# Side-chain swaps in a minibinder against 7-methyl-GTP pyrophosphatase

A helical tyrosine, flanked by a proline and a pair of arginines, marks the binding site on 7-methyl-GTP pyrophosphatase from Planctomycetia, the target of this 89-residue minibinder. Every structure and binding effect described here is computed, not measured.

Target sequence: MDLILASTSPYRRELLSRLRLPFHCLPPGVDEDAMHRLGLPPAELAGRLAEAKADAIARHHPGAVVIGSDQLVAFDGRVLGKPGSPDRAVEQLLTLSGREHELITALAVRLGDRLIRHTEVARLRFRPLSRPELERYVAADLPIDCAGSYKLESLGIALFDRIDCPDHTAIVGLPLIALTTILRDLGVSVP

Starting binder: GSKGFFKKKLKKMSKEELKEMIREILAEEGVDSDKLADVMAELFLDYAEYGEDDVSNEEEFEEAFEELAKEELKEAKNDPFFGFFLLKR

A model of the two together, with the target as the first chain:
Amino acid sequence: MDLILASTSPYRRELLSRLRLPFHCLPPGVDEDAMHRLGLPPAELAGRLAEAKADAIARHHPGAVVIGSDQLVAFDGRVLGKPGSPDRAVEQLLTLSGREHELITALAVRLGDRLIRHTEVARLRFRPLSRPELERYVAADLPIDCAGSYKLESLGIALFDRIDCPDHTAIVGLPLIALTTILRDLGVSVP
Amino acid sequence: GSKGFFKKKLKKMSKEELKEMIREILAEEGVDSDKLADVMAELFLDYAEYGEDDVSNEEEFEEAFEELAKEELKEAKNDPFFGFFLLKR
């Protein structure tokens, strides 16, 4: 039984390698921008993207277990995009300041006609932060390519007063606890 | 030529050769990371074995190689932990 991760994310690859199973990574080729334009609720969008990635690979690999995943930053019921510039990063962070947002990580695992889905939600609460503080942060980390305008493993951790997540690997990009449960249910020995 | 040129050529290359080509592309993008280049080379090896391939000749190979490397870099930059690879651990 072949195991395929439908992703080119180095972080998801490293996370999956922790399970000590042989696997391969393939780019899924899904048009994510088209799906974002559908205006779906964030958790539904993440789930559909994860499933689309798994399906794109599974159609060419019958008999393989294929893992798809997607991660979105959600605030006030909406998906947050990348700011694209320092000024826009500061404005996005000002919107989030002192408030809670969600990091939604969706998982889809396909084996033949079987599809198993899971969605993990991390809740992240920003400190109340002033514009000068956020300008200093953005200058230091330059998070312009990051949805939510922060880099959690860099200085971005200093922006938060609470992160609540049952499975920290979901924050990185692949919820390993749920994935292990799914793989075991599919007959894969883990450990 | 016939399709499948990309995978056939990748299968004849060592990981070290792939990594060196990837490092050149990363350098053009302002990224200097041996760890990231190493992981990207592993992803290329997976593509060589299992990926789809509609490439027919050397000119298309060079374009496809660069496109795949840039896609992998884009995905790495999208992760909130991208700085980890830049620490050269």

The binder's third helix initially lies across target Pro10, Arg13 and the stretch from His24 to Pro27. Its fourth helix meets target Thr8 to Pro10, and the following loop and helix gather around the tyrosine, Tyr11. Each round makes swaps in the template, the best binder so far, and is compared with it.

## Glu52→Arg, Glu71→Lys and Asp79→Asn

Binder Glu52 grazes target His60, Glu71 brushes target Thr8 and Pro27, and Asp79 rests against target Tyr11. With all three swapped, predicted binding is weaker, and the template stays. The variant has no reliable pose, so neither the shift toward positive charge nor any single swap can be established as the cause.

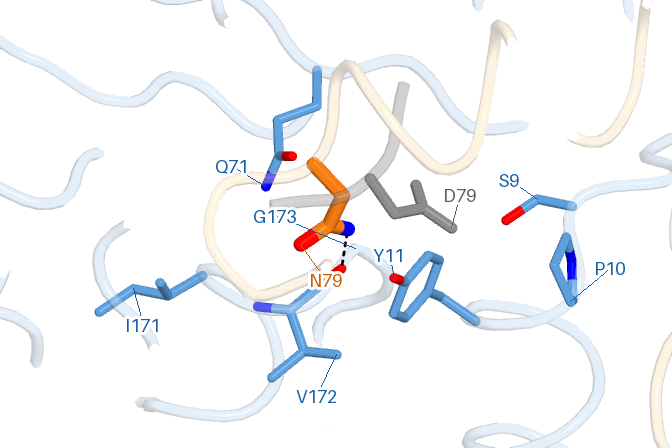
Asp79→Asn near target Pro10, Tyr11 and Val172, with the old side chain gray, the new one orange and target residues blue. Dashes in these pictures mark polar contacts in a single prediction; the text follows the consensus of the predictions, so the two can differ.

## Tyr50→Asn, Glu71→Tyr and Asp79→Ile

Binder Tyr50 hydrogen-bonds to target His24 and lies against it and Leu26, while Glu71 and Asp79 sit as before. The variant ranks lower and is dropped. Its placement is uncertain. Asparagine lacks tyrosine's reach and broad ring, which may matter, but the other swaps confound that reading.

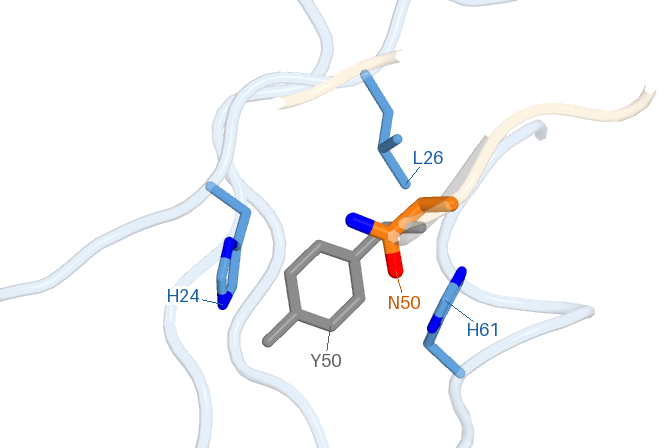
Tyr50→Asn beside target His24, Leu26 and His61.

## Lys35→Arg, Glu52→Asn and Pro80→Ala

All three binder residues make only glancing contacts: Lys35 with target Glu14, Glu52 with His60, and Pro80 with a patch including Gln71, Leu152 and Ile171. Computed binding is essentially unchanged, and the template stands. Arg35 forms a salt bridge with target Glu14, while Asn52 and Ala80 remain marginal. An exposed salt bridge often yields little, since water already accommodates both charges.

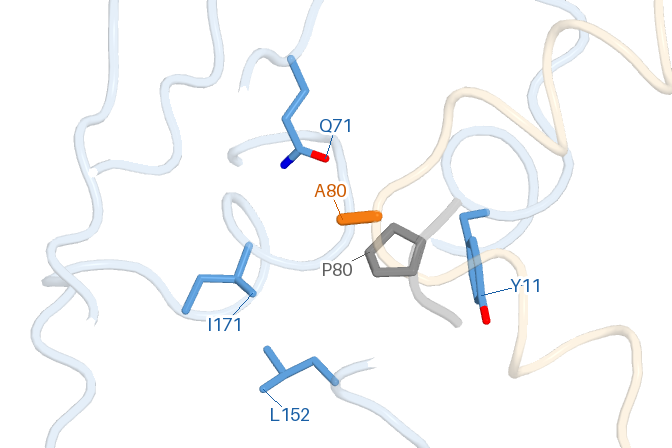
Pro80→Ala near target Tyr11, Gln71, Leu152 and Ile171.

## Leu43→Gln and Glu72→Asn

Binder Leu43 sits against target Arg13 and Cys25, and Glu72 against target Thr8. This pair is predicted to impair binding and is not kept. No dependable pose emerges. Burying a polar amide in leucine's place is a plausible cost, although Asn72 may contribute.

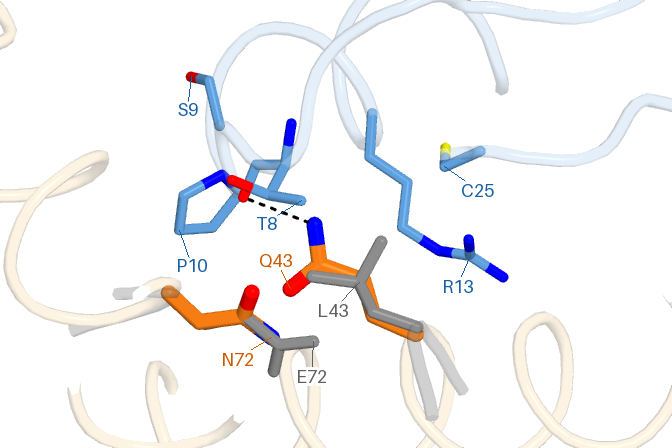
Leu43→Gln and Glu72→Asn near target Thr8, Pro10, Arg13 and Cys25.

## Leu43→Phe

The same leucine, touching target Arg13 and Cys25, now changes alone. Predicted binding is much stronger, and the variant becomes the template. Phe43 keeps both contacts and extends to target Thr8, Ser9 and Pro10, suggesting that the ring fills space leucine leaves empty.

The surroundings adjust too. Binder Asp46 gains a salt bridge with target Arg13 and Leu68 meets target Pro27, while Leu36 and Glu42 ease away from the target.

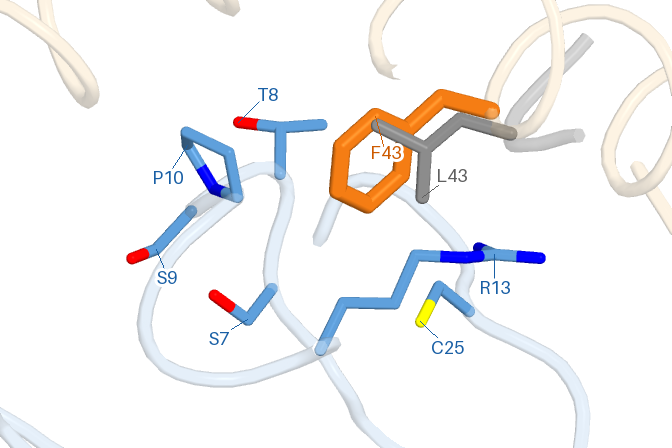
Leu43→Phe among target Thr8, Ser9, Pro10, Arg13 and Cys25.

## Glu42→Arg and Phe84→Met

Binder Glu42 now only skims target Arg13, and Phe84 leans on target Glu153. Computed binding goes down sharply, so the template is retained. The variant cannot be placed with confidence. Repulsion between Arg42 and target Arg13 is one possible cause, and loss of the ring at 84 is another.

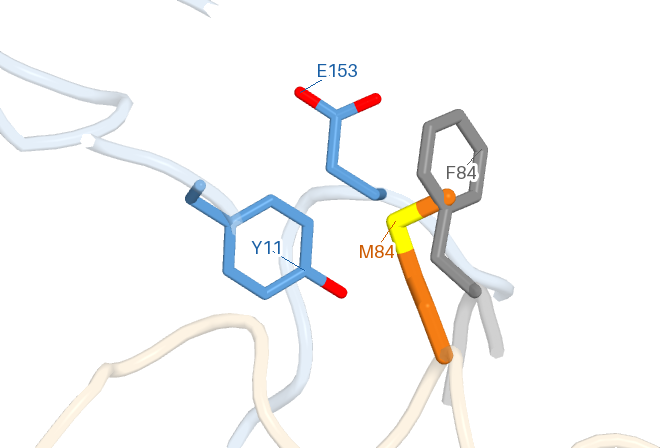
Phe84→Met beside target Tyr11 and Glu153.

## Glu71→Asn

Binder Glu71 lightly touches target Thr8, Pro27 and Pro28. The asparagine variant is a far poorer predicted binder and is discarded. It has no trustworthy pose, like the earlier variants carrying lysine or tyrosine here. Glutamate therefore appears important at this position, although its sparse contacts do not explain why.

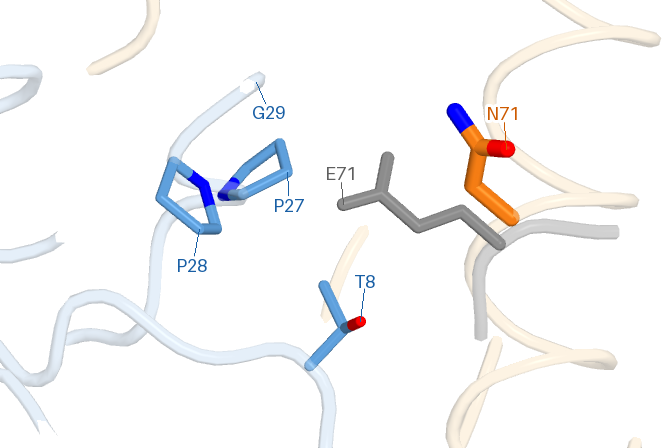
Glu71→Asn near target Thr8, Pro27 and Pro28.

## Glu72→Phe and Asp79→Ser

Binder Glu72 contacts target Thr8, and Asp79 contacts target Tyr11. The variant ranks about level with the template, which stays. Phe72 and Ser79 keep the same partners, while binder Glu71 settles against target Thr8 and Asn78 against target Lys82. Neither replaced carboxylate seems essential.

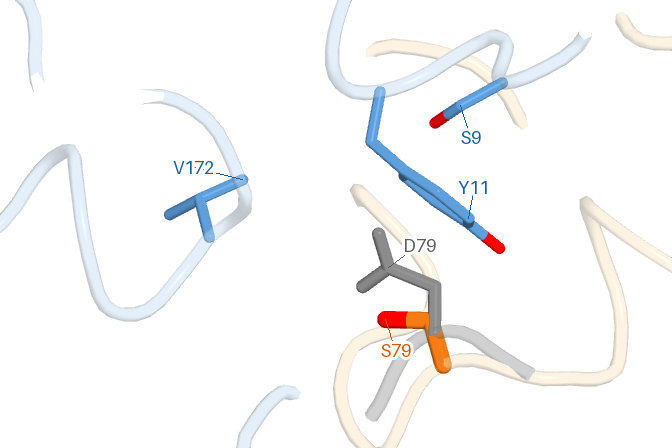
Asp79→Ser near target Ser9, Tyr11 and Val172.

## Glu42→Lys, Lys77→His and Phe81→His

Binder Glu42 and Lys77 lie just within reach of target Arg13 and Asp145, respectively, while Phe81 nestles against target Ile171 and Val172. Predicted binding is weaker, and the swaps are set aside.

His81 shifts toward target Tyr150 and Leu152, loses Val172 and forms a main-chain hydrogen bond with Glu153. His77 stays peripheral. Lys42 presses against target Arg13, and binder Phe43 slides off Ser9, Pro10 and Arg13 toward Leu26 and Pro27. Displacement of that ring may outweigh the new contacts.

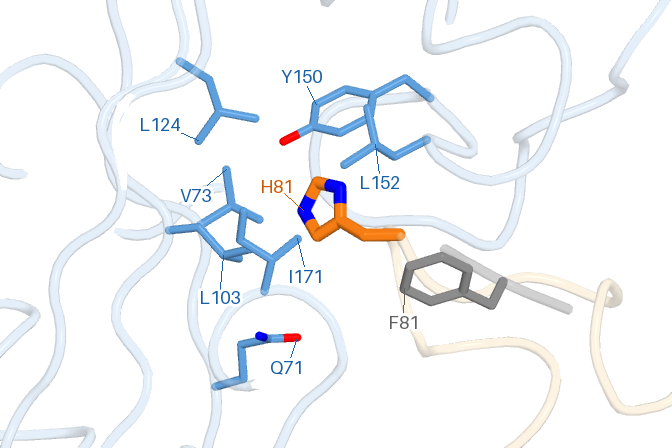
Phe81→His near target Tyr150, Leu152 and Ile171, with the old binder laid onto the new pose.

## Glu72→Ile and Phe82→Trp

Binder Glu72 lies against target Thr8, and Phe82 grazes target Tyr11. Together the swaps are predicted to improve binding, and both enter the template. Ile72 reaches target Pro10 as well as Thr8, and the main chain of Trp82 hydrogen-bonds to target Tyr11. A branched hydrocarbon suits the proline ring, which Phe72 does not reach, but the gain cannot be assigned to either swap alone.

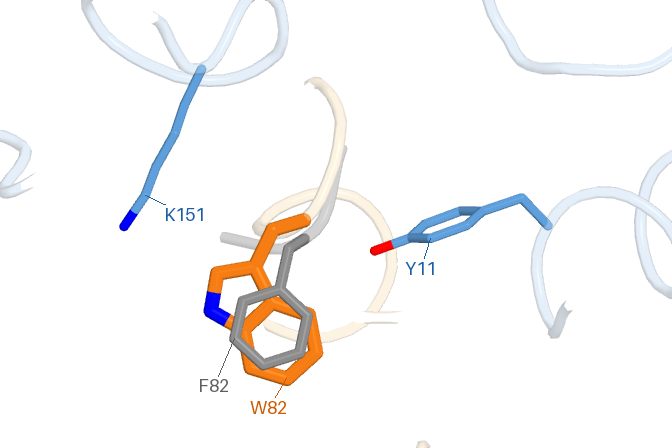
Phe82→Trp near target Tyr11 and Lys151.

## Leu68→Val

Binder Leu68 rests on target Pro27. With valine, computed binding goes down, so leucine stays. Val68 makes no lasting contact with the target, probably because it is too short. A new salt bridge between binder Glu42 and target Arg13 does not make up the difference.

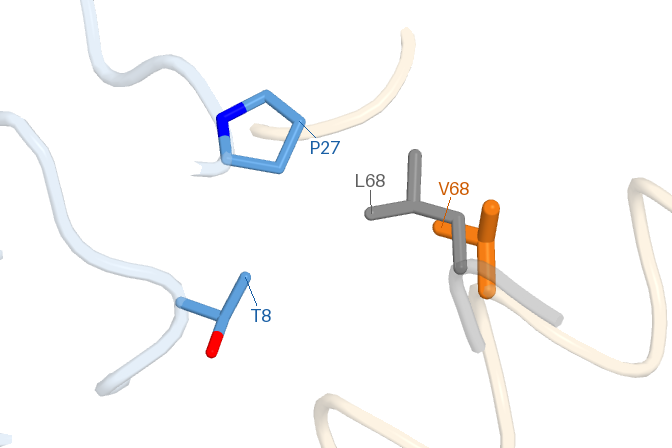
Leu68→Val near target Thr8 and Pro27.

## Phe84→Tyr

Binder Phe84 touches target Tyr11 and Glu153. Adding a hydroxyl leaves predicted binding about the same, and the template is unchanged. Tyr84 keeps target Tyr11 and trades Glu153 for Glu14, while the main chain of binder Ala76 loses a hydrogen bond to Tyr11. Either ring appears acceptable.

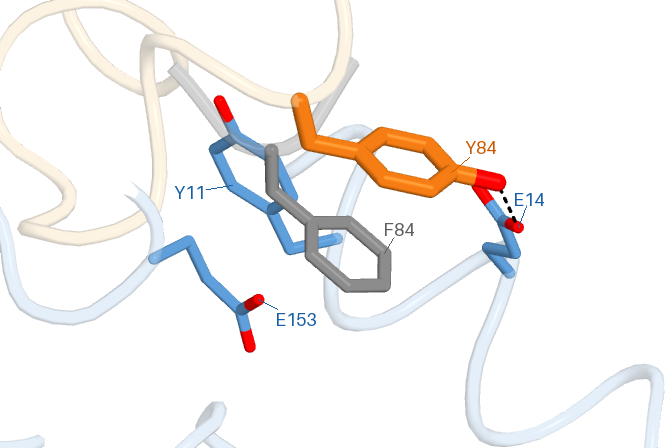
Phe84→Tyr among target Tyr11, Glu14 and Glu153.

## Phe6→Met, Asp79→Ser and Pro80→Arg

Binder Phe6 has no persistent target contact, Asp79 meets target Tyr11, and Pro80 shares a main-chain hydrogen bond with target Leu152. The variant is a better predicted binder, and all three swaps are carried forward.

Arg80 stretches along target Leu103, Tyr150 and Leu152, hydrogen-bonds to the backbone of Ala147, and pairs its main chain with both Leu152 and Glu153. Arginine offers a long nonpolar stem, a hydrogen-bonding tip and the backbone NH that proline lacks. Met6 remains out of contact and Ser79 stays on Tyr11, so Arg80 is the likeliest contributor, though it is not tested alone.

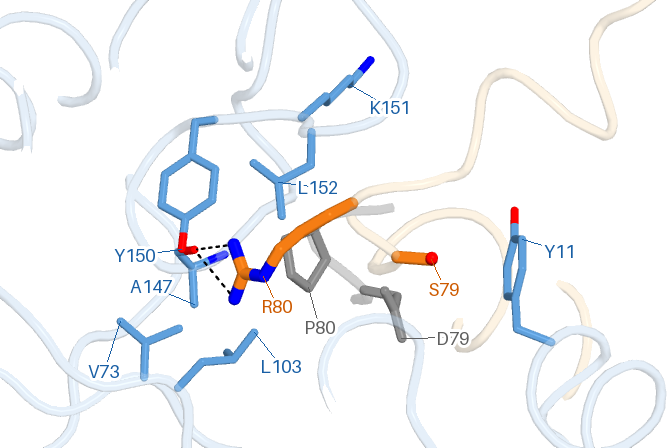
Pro80→Arg and Asp79→Ser near target Tyr11, Leu103, Ala147, Tyr150 and Leu152.

## Glu52→Met

Binder Glu52 now lies against target His60. Computed binding holds steady with methionine, which is not adopted. Met52 makes the same contact, suggesting that this loop position does not need a negative charge. Binder Glu42 again bridges to target Arg13, without evident benefit.

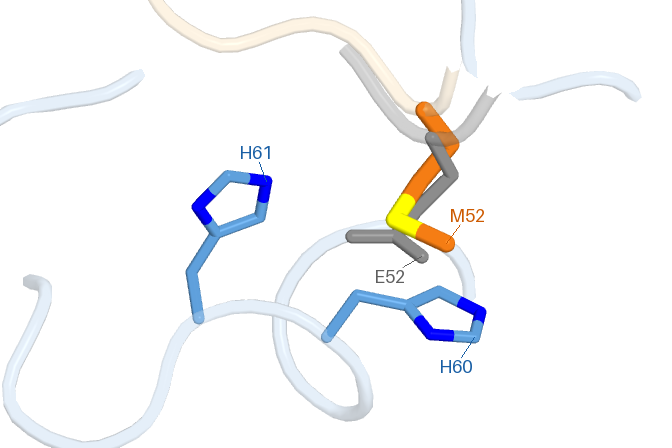
Glu52→Met beside target His60 and His61.

## Asp46→Leu and Glu75→Asp

Binder Asp46 forms a salt bridge with target Arg13 and hydrogen-bonds to His24 and the Cys25 backbone. Glu75 lies along target Thr8 and Ser9, near the like-charged Glu32. The variant ranks far lower and is dropped.

Leu46 touches target Arg13 and Phe23 but can make none of those polar bonds, which probably accounts for much of the loss. Asp75 hydrogen-bonds to target Thr8 and leaves Ser9. Binder Phe43 also loses target Pro10, and Tyr50 moves from Leu26 toward Asp2.

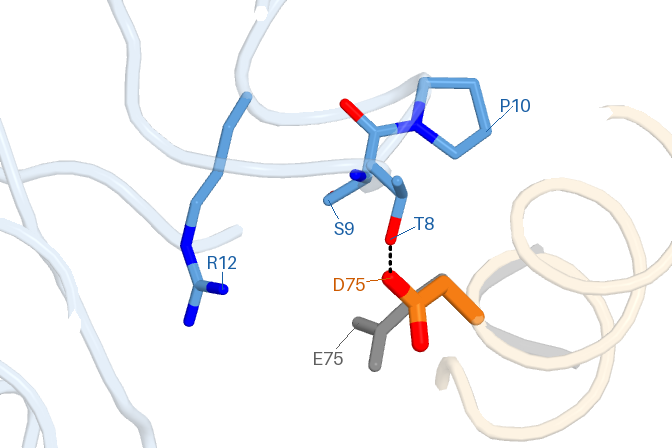
Glu75→Asp near target Thr8, Ser9, Pro10 and Arg12.

## Asp46→Glu, Ile72→Thr and Arg80→Phe

Binder Asp46 links target Arg13, His24 and Cys25, Ile72 covers Thr8 and Pro10, and Arg80 runs past Tyr150 to the Ala147 backbone. Predicted binding is much weaker, and the template stands.

Glu46 keeps the salt bridge and the Cys25 bond but loses target His24, as does the hydrogen bond from binder Tyr50. Thr72 only brushes target Thr8. Phe80 adds target Val73 yet gives up the bonds to Ala147 and Glu153. Each swap removes something, so the decline may be cumulative.

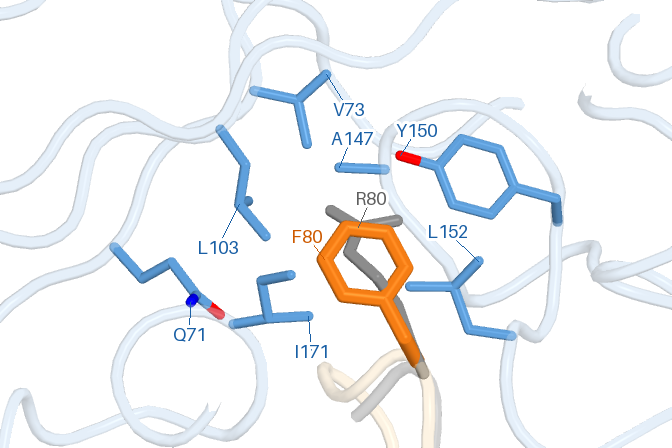
Arg80→Phe among target Val73, Leu103, Ala147, Tyr150 and Leu152.

## Phe43→Leu, Arg80→Ile and Trp82→Phe

Binder Phe43 spans target Thr8, Pro10, Arg13 and Cys25, Arg80 occupies the Tyr150 patch, and the Trp82 main chain bonds to Tyr11. Computed binding goes down, and none of the swaps is kept.

Leu43 retreats to target Arg13 and Cys25, and binder Asp46 loses its salt bridge, reversing changes seen when the ring was introduced. Ile80 retains target Tyr150 and Leu152 but misses Leu103, Ala147 and Glu153. Phe82 preserves the Tyr11 bond, so positions 43 and 80 are the likelier causes.

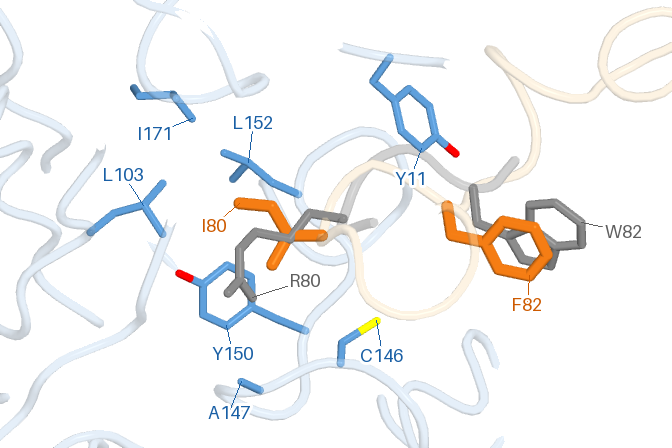
Arg80→Ile and Trp82→Phe near target Tyr11, Ala147, Tyr150 and Leu152.

## Phe85→Ile

Binder Phe85 sits against target Tyr11. The isoleucine variant ranks about the same, and the template stays. Ile85 leaves Tyr11 and merely skims target Glu153, implying that this ring contact adds little.

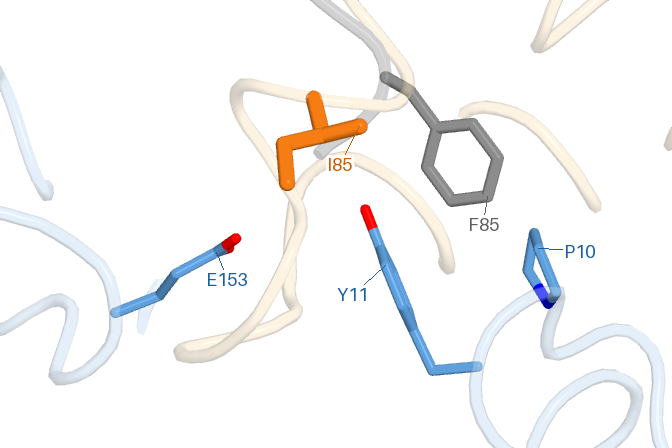
Phe85→Ile near target Pro10, Tyr11 and Glu153.

## The resulting binder

The best design carries Phe6→Met, Leu43→Phe, Glu72→Ile, Asp79→Ser, Pro80→Arg and Phe82→Trp. Its predicted binding is far stronger than that of the starting binder, and its interface is modelled with confidence.

Final binder: GSKGFMKKKLKKMSKEELKEMIREILAEEGVDSDKLADVMAEFFLDYAEYGEDDVSNEEEFEEAFEELAKEILKEAKNSRFWGFFLLKR

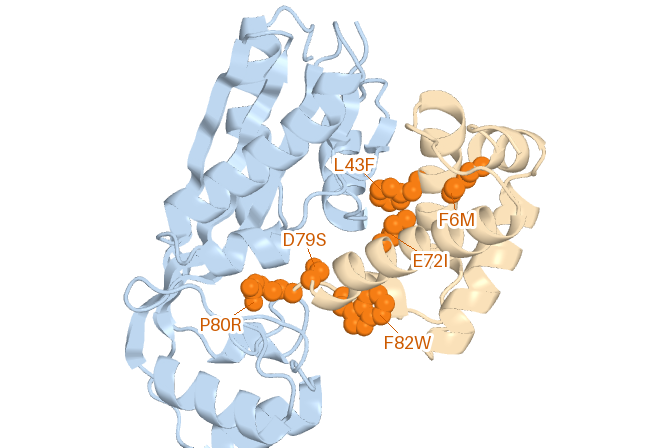
The final complex, with the target pale blue, the binder pale orange and side chains that differ from the start as orange spheres.

## What the predictions favor

The clearest preferences come from single swaps. The predictions favor phenylalanine at binder position 43, between target Thr8, Pro10, Arg13 and Cys25, and leucine over the shorter valine at 68, against target Pro27. They also favor keeping Glu71, which hydrogen-bonds to target Thr8 in the final model.

Combined swaps give more tentative support to a short carboxylate at 46, facing target Arg13, His24 and Cys25, and to tyrosine at 50 beside His24. They likewise point to isoleucine at 72 over target Pro10, arginine at 80 reaching the Ala147 backbone, and phenylalanine at 81 against Ile171 and Val172. Around target Tyr11, binder positions 79, 84 and 85 accept some substitution, as does 52 beside His60.

The predictions disfavor shrinking the nonpolar side chains at 43 and 68 and, less certainly, lengthening or neutralizing Asp46, trading Arg80 for a purely nonpolar residue, or placing a positive charge at 42 next to target Arg13.